The starting design is an antibody Fv set against a bacterial DsrE/DsrF-like family protein. All structures here are computed, and each mutation's effect on binding comes from a model's assessment of the interface, not from experiment.

Target: MTDPITFTRHATILSSNIMQDTAILFTNEGLGQADRALRLKLAENFLLTLVENDTPPKSILFYGDGVKLCIVGSNCIDALLLLQEAGVPLILCRTCLEYYGLIDRVVVGQIGNMLQITEAMKSAGKVITV

Starting design: VH: QVQLVQSGAEVKKPGASVKVSCKASGYNLSNNAIHWVRQAPGQGLEYMGWIFSKLGFTNYAQKFQGRVTMTRDTSISTVYMEVRRLRSDDTAVYYCATSVYYTEVWGQGTLVTVSS VL: DIVMTQSPSSLSASVGDRVTITCRASQNINNNLHWYQHEPGKAPKLLIYAASKRAGGVTSRFSGSGSGTDFTLTISTLQPEDFATYYCLQTRGFRRTFGGGTKVDIK

The predicted pose of the binder on its target:
């Protein structure tokens, strides 16, 4: 057990290095498997925790239902805008957006393709599907 | 058009507090952070921190932790930045700023003078 | 906080000169580096964002380059109106950091 100041500095350095090399992947509208309302609440809380702890990931990737977190009305927009302003690339799958008819409803992130998403996964030291 | 209008210049004694306001017009505070930057005479620009007004989240640069508080009143589209326990080296022009639609908008600056 | 080391702290140059200013970050910030022009008594003006993209209305004699930790602002043909102090700003993460500034004096 270390004093709070020493532990905080060490944890901050380790946390920054680990998350800076981590890609977060959303494949679902929300975090994990649960009722939709709970998944969405958990997704917002997760993203806001990254903001509050100043631990922005290398990138955040969205395909499947995950692209729905980036459209008008999503409860995750505020957190995602803050992460984008902190320099986190947010990459959305164009094919998924077209399938759902959501291209014109995107309010955060950049619309990319599967090549860009695959390259983001390969260039990260860790990919976490949430 | 987005504008950020700050409160007027202030003169304070060491040990006092100052609270600078930044009012947004043509801009929805709930969707963006407001950043605060200062410049002391003869010095460079110094980043102080930000507030995300919708959720009230704040983050302060290490130098200002414990002395700076940022708050908001979304009903009048205004954020506030308060520096407590003022010292003479807190004399500076204080700016608020945000990014809107890939462009930055800055307030006009507020001179705070701390003198005995 | 990420330390930004900006150099030189000042320089003198003639109209028409090519001027280069550098910033080095204490850790990888990808392309999250922006350049500002600042005159005393006025708000800072964004020149270059995302390391290399010119902000709206900025003349093409300003250009930026670099990524990761090493970044450069170039003024290709210095003009009388370019007398100012220039700052880099890193925005990787939530604790933004300015460089120390470079004062450009026009001779």
């Amino acid at each position: 057990m270390t004093d709070p100041i020493t532990f905080t500095r060490h944890a901050t350095i380790l946390s920054s290095n680990i998350m800076q090399d981590t890609a977060i992947l959303f494949t679902n509208e929300g975090l994990g498997q649960a009722d939709r309302a709970l998944r969405l609440k958990l997704a917002e809380n997760f993203l806001l925790t990254l903001v509050e702890n100043d631990t922005p990931p290398k990138s955040i990737l969205f395909y499947g239902d995950g692209v729905k977190l980036c459209i008008v009305g999503s409860n995750c927009i505020d957190a995602l805008l803050l992460l984008q302003e902190a320099g986190v690339p947010l990459i959305l799958c164009r094919t998924c957006l077209e399938y759902y008819g959501l291209i014109d409803r995107v309010v955060v992130g950049q619309i990319g393709n599967m090549l860009q998403i695959t390259e983001a996964m390969k260039s990260a030291g860790k990919v976490i599907t949430v | 058009q987005v504008q950020l209008v700050q409160s007027g210049a202030e003169v304070k004694k060491p040990g006092a507090s100052v609270k600078v306001s930044c009012k947004a017009s043509g801009y929805n505070l709930s969707n963006n952070a407001i950043h605060w930057v200062r410049q002391a005479p003869g010095q460079g620009l110094e980043y102080m921190g930000w507030i995300f007004s919708k959720l009230g989240f704040t983050n302060y640069a290490q130098k200002f932790q414990g002395r700076v508080t940022m708050t908001r009143d979304t009903s009048i589209s205004t954020v506030y930045m308060e520096v407590r326990r003022l010292r003479s080296d807190d004399t500076a022009v204080y700016y608020c700023a945000t990014s809107v639609y890939y462009t930055e908008v800055w307030g006009q600056g507020t001179l705070v003078t701390v003198s005995s | 906080d990420i330390v930004m080391t900006q150099s030189p702290s000042s320089l003198s140059a003639s109209v028409g000169d090519r001027v280069t200013i550098t910033c080095r970050a204490s850790q990888n910030i990808n392309n999250n580096l922006h350049w500002y022009q600042h005159e005393p008594g006025k708000a800072p003006k964004l020149l270059i964002y995302a390391a290399s993209k010119r902000a709206g209305g900025v003349t093409s004699r300003f250009s930026g380059s670099g990524s990761g930790t090493d970044f450069t602002l170039t003024i290709s043909t210095l003009q009388p109106e370019d007398f100012a102090t220039y700052y880099c700003l890193q925005t990787r993460g939530f604790r933004r950091t300015f460089g120390g500034g470079t004062k450009v004096d026009i001779k």

Residues are numbered sequentially along each chain. Binder residues are labelled heavy or light, and the rest belong to the target.

CDR-H2 lies against a helical surface: heavy W50 and F52 cover L82, heavy K54 forms a salt bridge with D78, and heavy F57 rests on L48 and E52. Heavy H35 and light R96 meet at E85. In CDR-L3, light R92 and G93 hydrogen-bond to the target's backbone, while light F94 sits among V51, D54, L82 and A86.

## Step 1: Heavy L55F, light N28G/R96H

Heavy L55F with light N28G/R96H scores far below the start, with no reliable pose. Heavy L55 and light N28 only graze L48 and Q20, whereas light R96 pairs with E85. Replacing it with a shorter, mostly neutral histidine is a plausible cause, though the mutations cannot be separated.

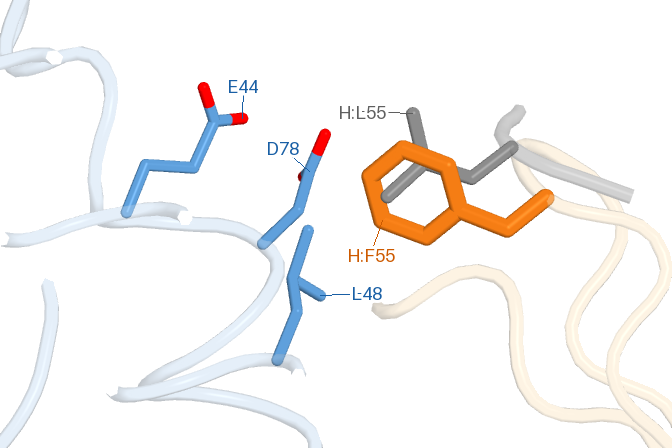
Heavy L55F near E44, L48 and D78, with the old side chain gray, the new one orange and target residues blue. Throughout, dashed lines are the polar contacts of just the one model drawn; the text counts only contacts that most of the models share.

## Step 2: Light G93Q

Light G93Q brings a large predicted loss. The glycine makes a backbone-to-backbone hydrogen bond with A86, and the variant cannot be placed confidently. Such a close approach may leave no room for a side chain.

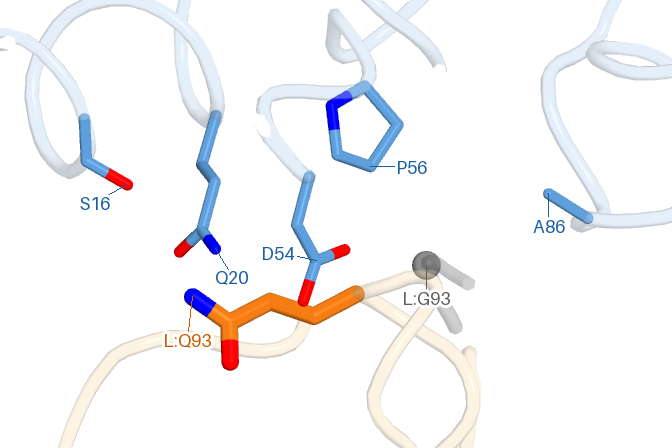
Light G93Q with S16, Q20, D54, P56 and A86.

## Step 3: Heavy A33V

Predicted binding is stronger with heavy A33V, which becomes the working design. In CDR-H1, alanine only brushes E85, while valine packs against it. Light N32 and R96 also gain hydrogen bonds to the backbone of G87 and E85, respectively, and light R95 forms a salt bridge with D54. The extra bulk may fill a gap and settle the neighbouring loops.

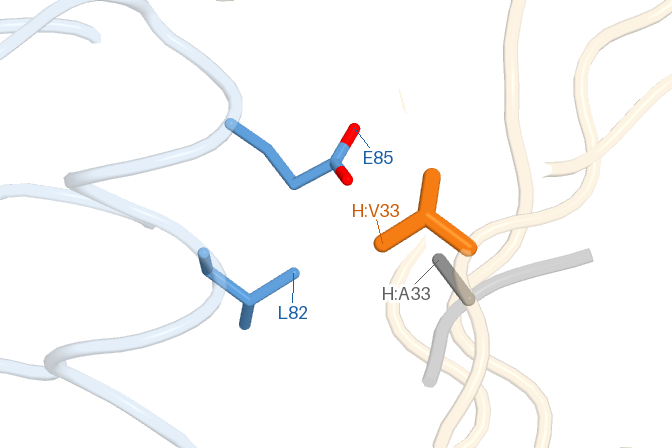
Heavy A33V beside L82 and E85.

## Step 4: Heavy S99P, light G93F/R96I

Combining heavy S99P with light G93F/R96I gives a large predicted loss and no dependable pose. Heavy S99 has no steady contact, though proline could reshape CDR-H3. The light mutations replace both the glycine bonded to A86 and the arginine paired with E85, so blame cannot be assigned from this step.

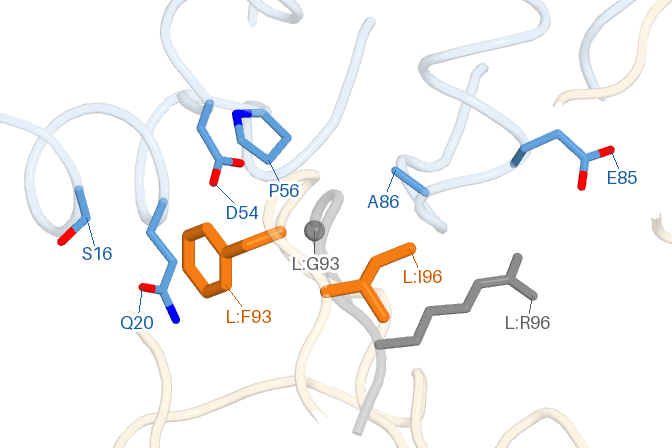
Light G93F/R96I with S16, Q20, D54, P56, E85 and A86.

## Step 5: Heavy N59I

Heavy N59I scores level with the working design and is not kept. Asparagine lightly touches D54, and isoleucine makes no lasting contact, suggesting that this edge of CDR-H2 contributes little.

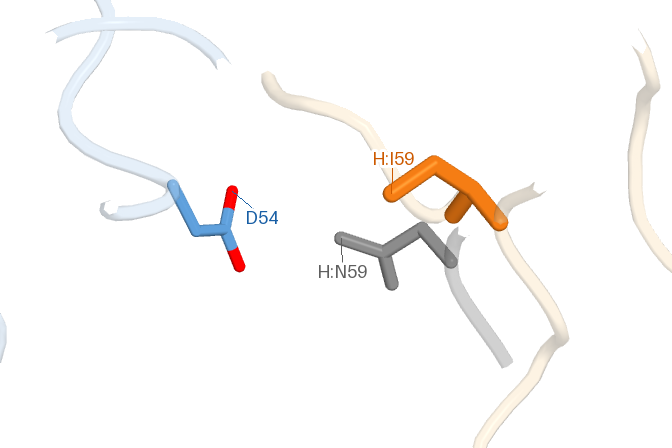
Heavy N59I near D54.

## Step 6: Light R92I

With light R92I, predicted binding is much weaker. Arginine hydrogen-bonds to the backbone of P56 and P57, but isoleucine merely skims A86, and light N32 loses its bond to G87. This target loop appears to suit a long hydrogen-bond donor that can reach its carbonyls.

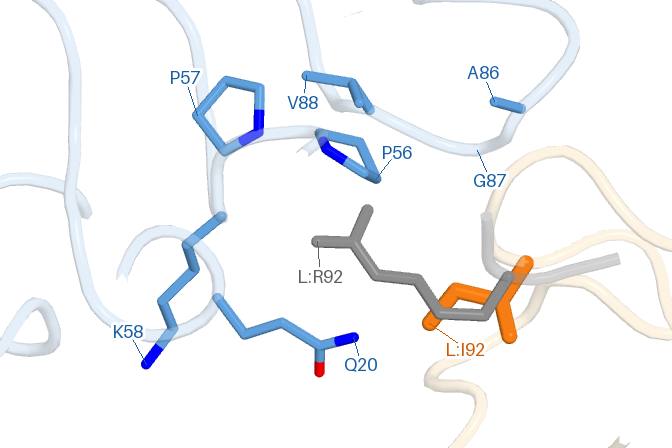
Light R92I with Q20, P56, P57, K58, A86, G87 and V88.

## Step 7: Light G93V

Light G93V falls far below the working design. Where glycine bonds to A86, valine leaves the complex without a trustworthy pose. Polar and nonpolar replacements fare alike, pointing to a need for glycine's small size or backbone flexibility.

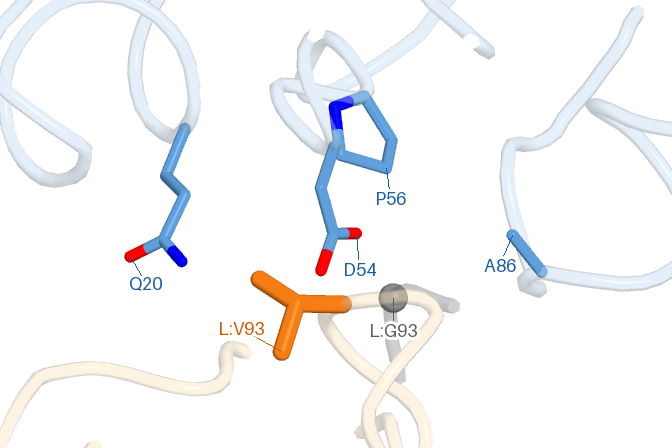
Light G93V with Q20, D54, P56 and A86.

## Step 8: Light R96I

On its own, light R96I produces a large predicted loss. The salt bridge and backbone hydrogen bond to E85 disappear, and isoleucine finds no steady partner. Added packing of light F94 on L82 does not compensate, probably because E85 is left without its countercharge.

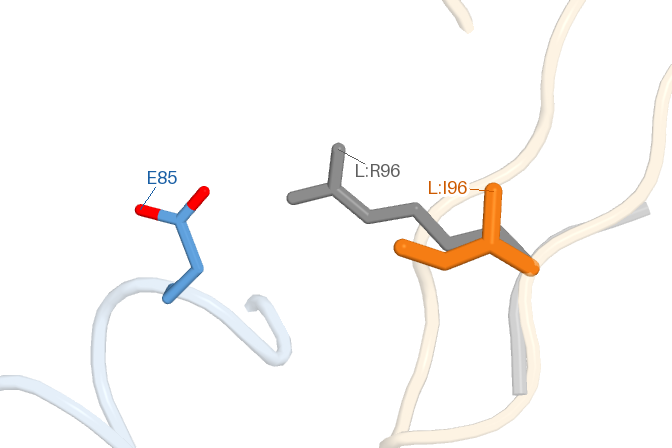
Light R96I beside E85.

## Step 9: Heavy N59Q

Heavy N59Q leaves predicted binding essentially unchanged and is set aside. Glutamine grazes D54 just as asparagine does. Light F94 gains packing on L82 while heavy F57 loses it on E52, with no clear net effect.

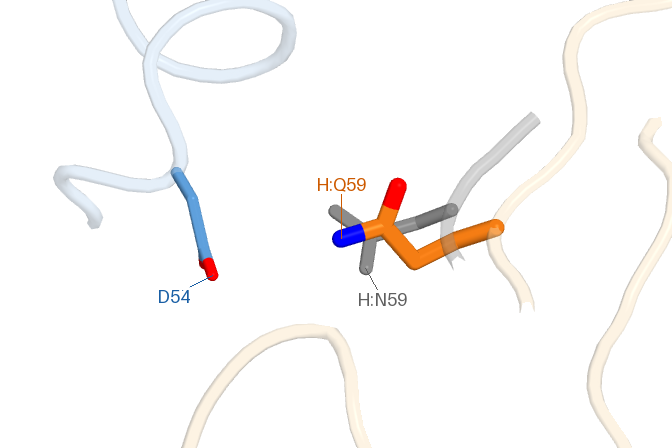
Heavy N59Q near D54.

## Step 10: Heavy F57L

Heavy F57L yields a predicted gain and joins the working design. Phenylalanine packs on L48 and E52, leucine only on E52, and the bond from light N32 to G87 is lost. The contacts do not explain the gain, though a smaller side chain may fit more easily against this helix.

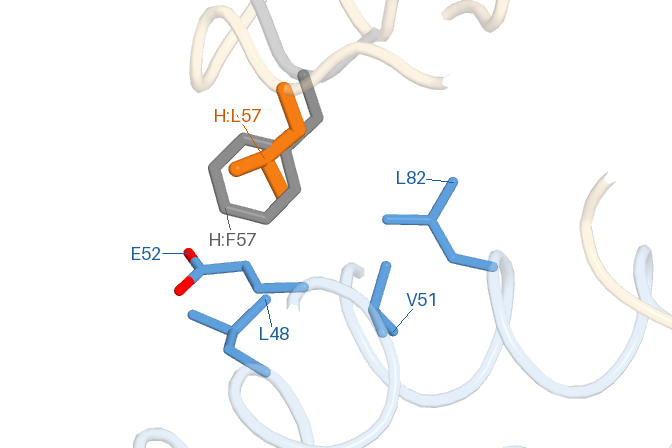
Heavy F57L with L48, V51, E52 and L82.

## Step 11: Heavy F52L

Heavy F52L scores below the working design. Leucine still packs on D78 and L82, and heavy V33 now reaches L82, but heavy K54 loses its salt bridge with D78. A broad aromatic ring may hold CDR-H2 in a better position for that pairing.

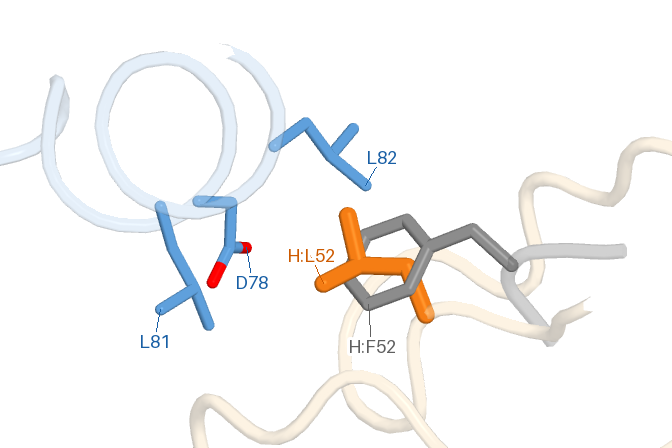
Heavy F52L with D78, L81 and L82.

## Step 12: Light F94K

Predicted binding weakens with light F94K. By now the phenylalanine nestles among V51, D54, P56, L83 and A86. Lysine instead forms a salt bridge with D54, packs on E52 and hydrogen-bonds to its backbone. Further contacts appear at D78, Q20 and G87, yet together they seem not to repay the loss of a ring in a largely hydrophobic pocket.

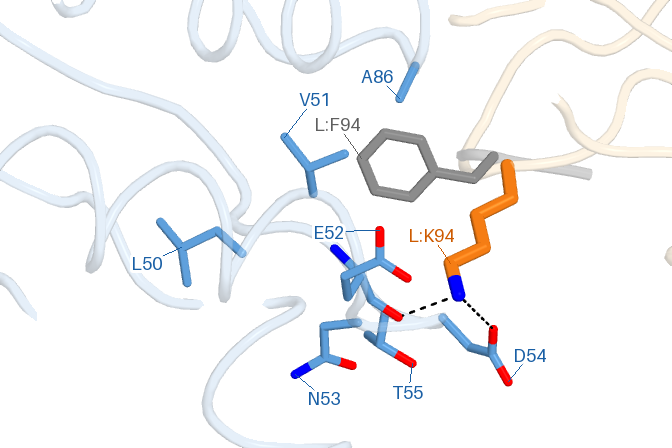
Light F94K with L50, V51, E52, D54 and A86.

## Step 13: Heavy F52Y/Y102N, light N30D

Heavy F52Y/Y102N with light N30D scores above the working design, and all three mutations are carried forward. Tyrosine keeps the ring's packing on D78 and L82 and adds a hydrogen bond to D78. Heavy L55 also settles against D78, and light R92 against G87. Heavy 102 and light 30 have no steady contact before or after, so the new hydroxyl is an appealing explanation, but it is not tested alone.

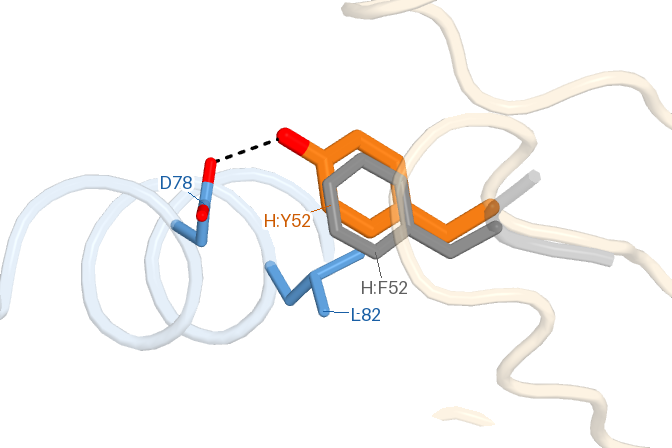
Heavy F52Y beside D78 and L82.

## Step 14: Heavy S30E

Heavy S30E makes no appreciable predicted difference and is left out. Neither serine nor glutamate consistently touches the target from this part of CDR-H1, so the added charge probably faces solvent.

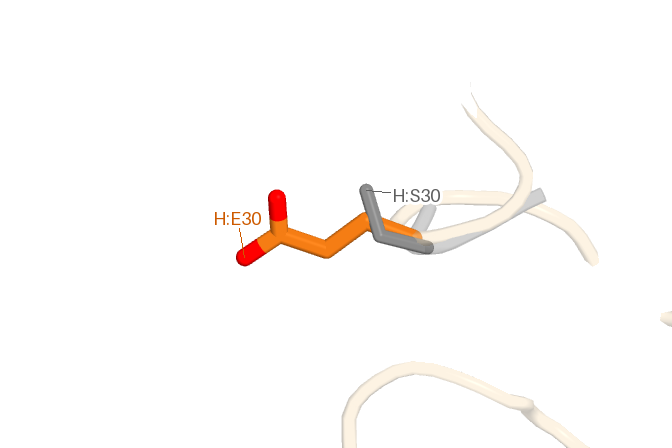
Heavy S30E, with no target residue close enough to be drawn.

## Step 15: Light T91R

The result of light T91R is a predicted loss. Threonine only brushes E85, A86 and G87, while arginine forms a salt bridge with E85. Light D30 also pairs with K58, and heavy H35 and light F94 gain packing, but heavy L57 slips off E52 and light R92 off G87. Since light R96 already serves E85, another bulky cation may crowd the site.

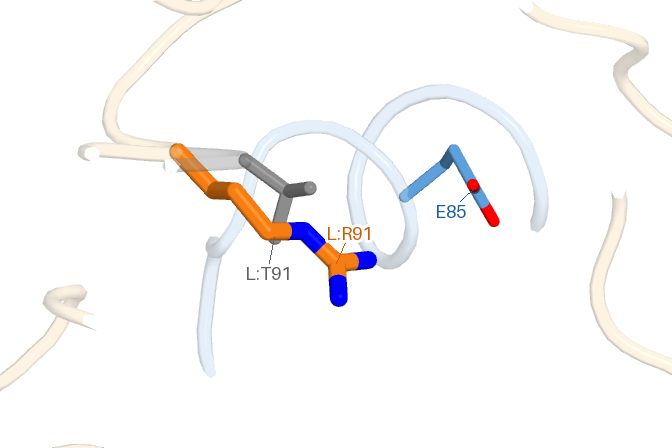
Light T91R beside E85.

## Step 16: Heavy N59D, light R92T/G93D

Heavy N59D with light R92T/G93D lands far below the working design, without a credible pose. The light mutations replace the residues bonded to the backbone of P57 and A86, and heavy N59D puts a negative charge near D54. Earlier substitutions at light 92 and 93 make those the likelier causes, though none of these mutations is isolated.

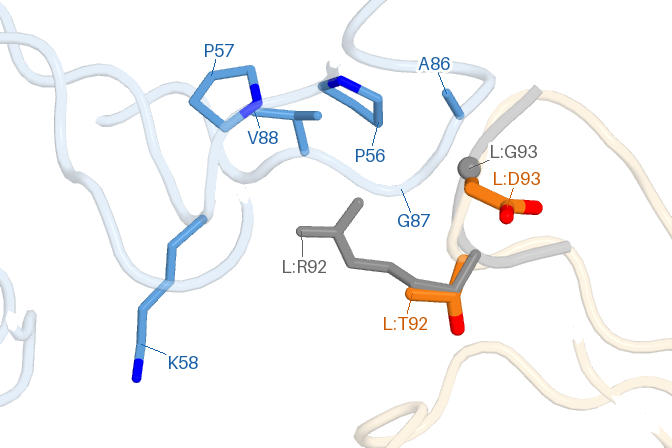
Light R92T/G93D laid onto the earlier design's pose, with P56, P57, K58, A86, G87 and V88.

## What the target wants

The best design is the one from step 13, carrying heavy A33V/F52Y/F57L/Y102N and light N30D. It scores far above the start, with a confidently predicted interface.

Final design: VH: QVQLVQSGAEVKKPGASVKVSCKASGYNLSNNVIHWVRQAPGQGLEYMGWIYSKLGLTNYAQKFQGRVTMTRDTSISTVYMEVRRLRSDDTAVYYCATSVYNTEVWGQGTLVTVSS VL: DIVMTQSPSSLSASVGDRVTITCRASQNIDNNLHWYQHEPGKAPKLLIYAASKRAGGVTSRFSGSGSGTDFTLTISTLQPEDFATYYCLQTRGFRRTFGGGTKVDIK

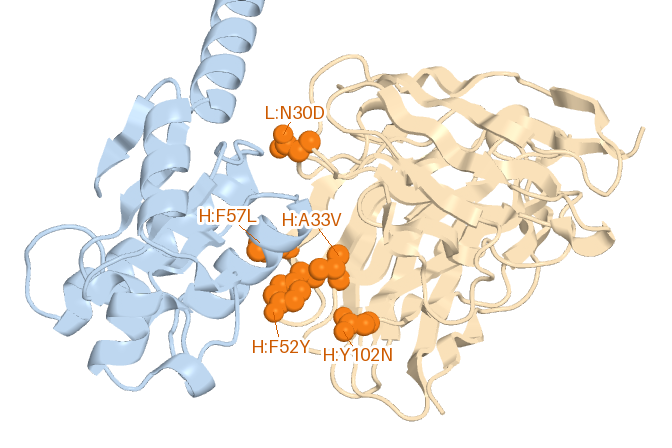
The final complex, with the target pale blue, the binder pale orange and side chains that differ from the start as orange spheres.

The predictions favor keeping the core of CDR-L3: arginine at light 92 to reach the backbone at P57, glycine at light 93 against A86, a hydrophobic ring at light 94 in the pocket by V51 and L83, and arginine at light 96 for E85. Light R95 adds a salt bridge to D54, though it is never varied.

On the heavy chain, they favor valine over alanine at 33 beside E85, leucine over phenylalanine at 57 against E52, and an aromatic at 52 over D78 and L82, possibly best with tyrosine's hydroxyl. Heavy H35, W50 and K54 supply untested contacts to E85, L82 and D78, while heavy 30 and 59 tolerate the single substitutions tried.

The changes to avoid are adding a side chain at light 93, making light 92 or 96 hydrophobic, and placing extra positive charge at light 91 or 94. Although the site is acidic, a new salt bridge at either of those last positions comes with lost packing and weaker predicted binding.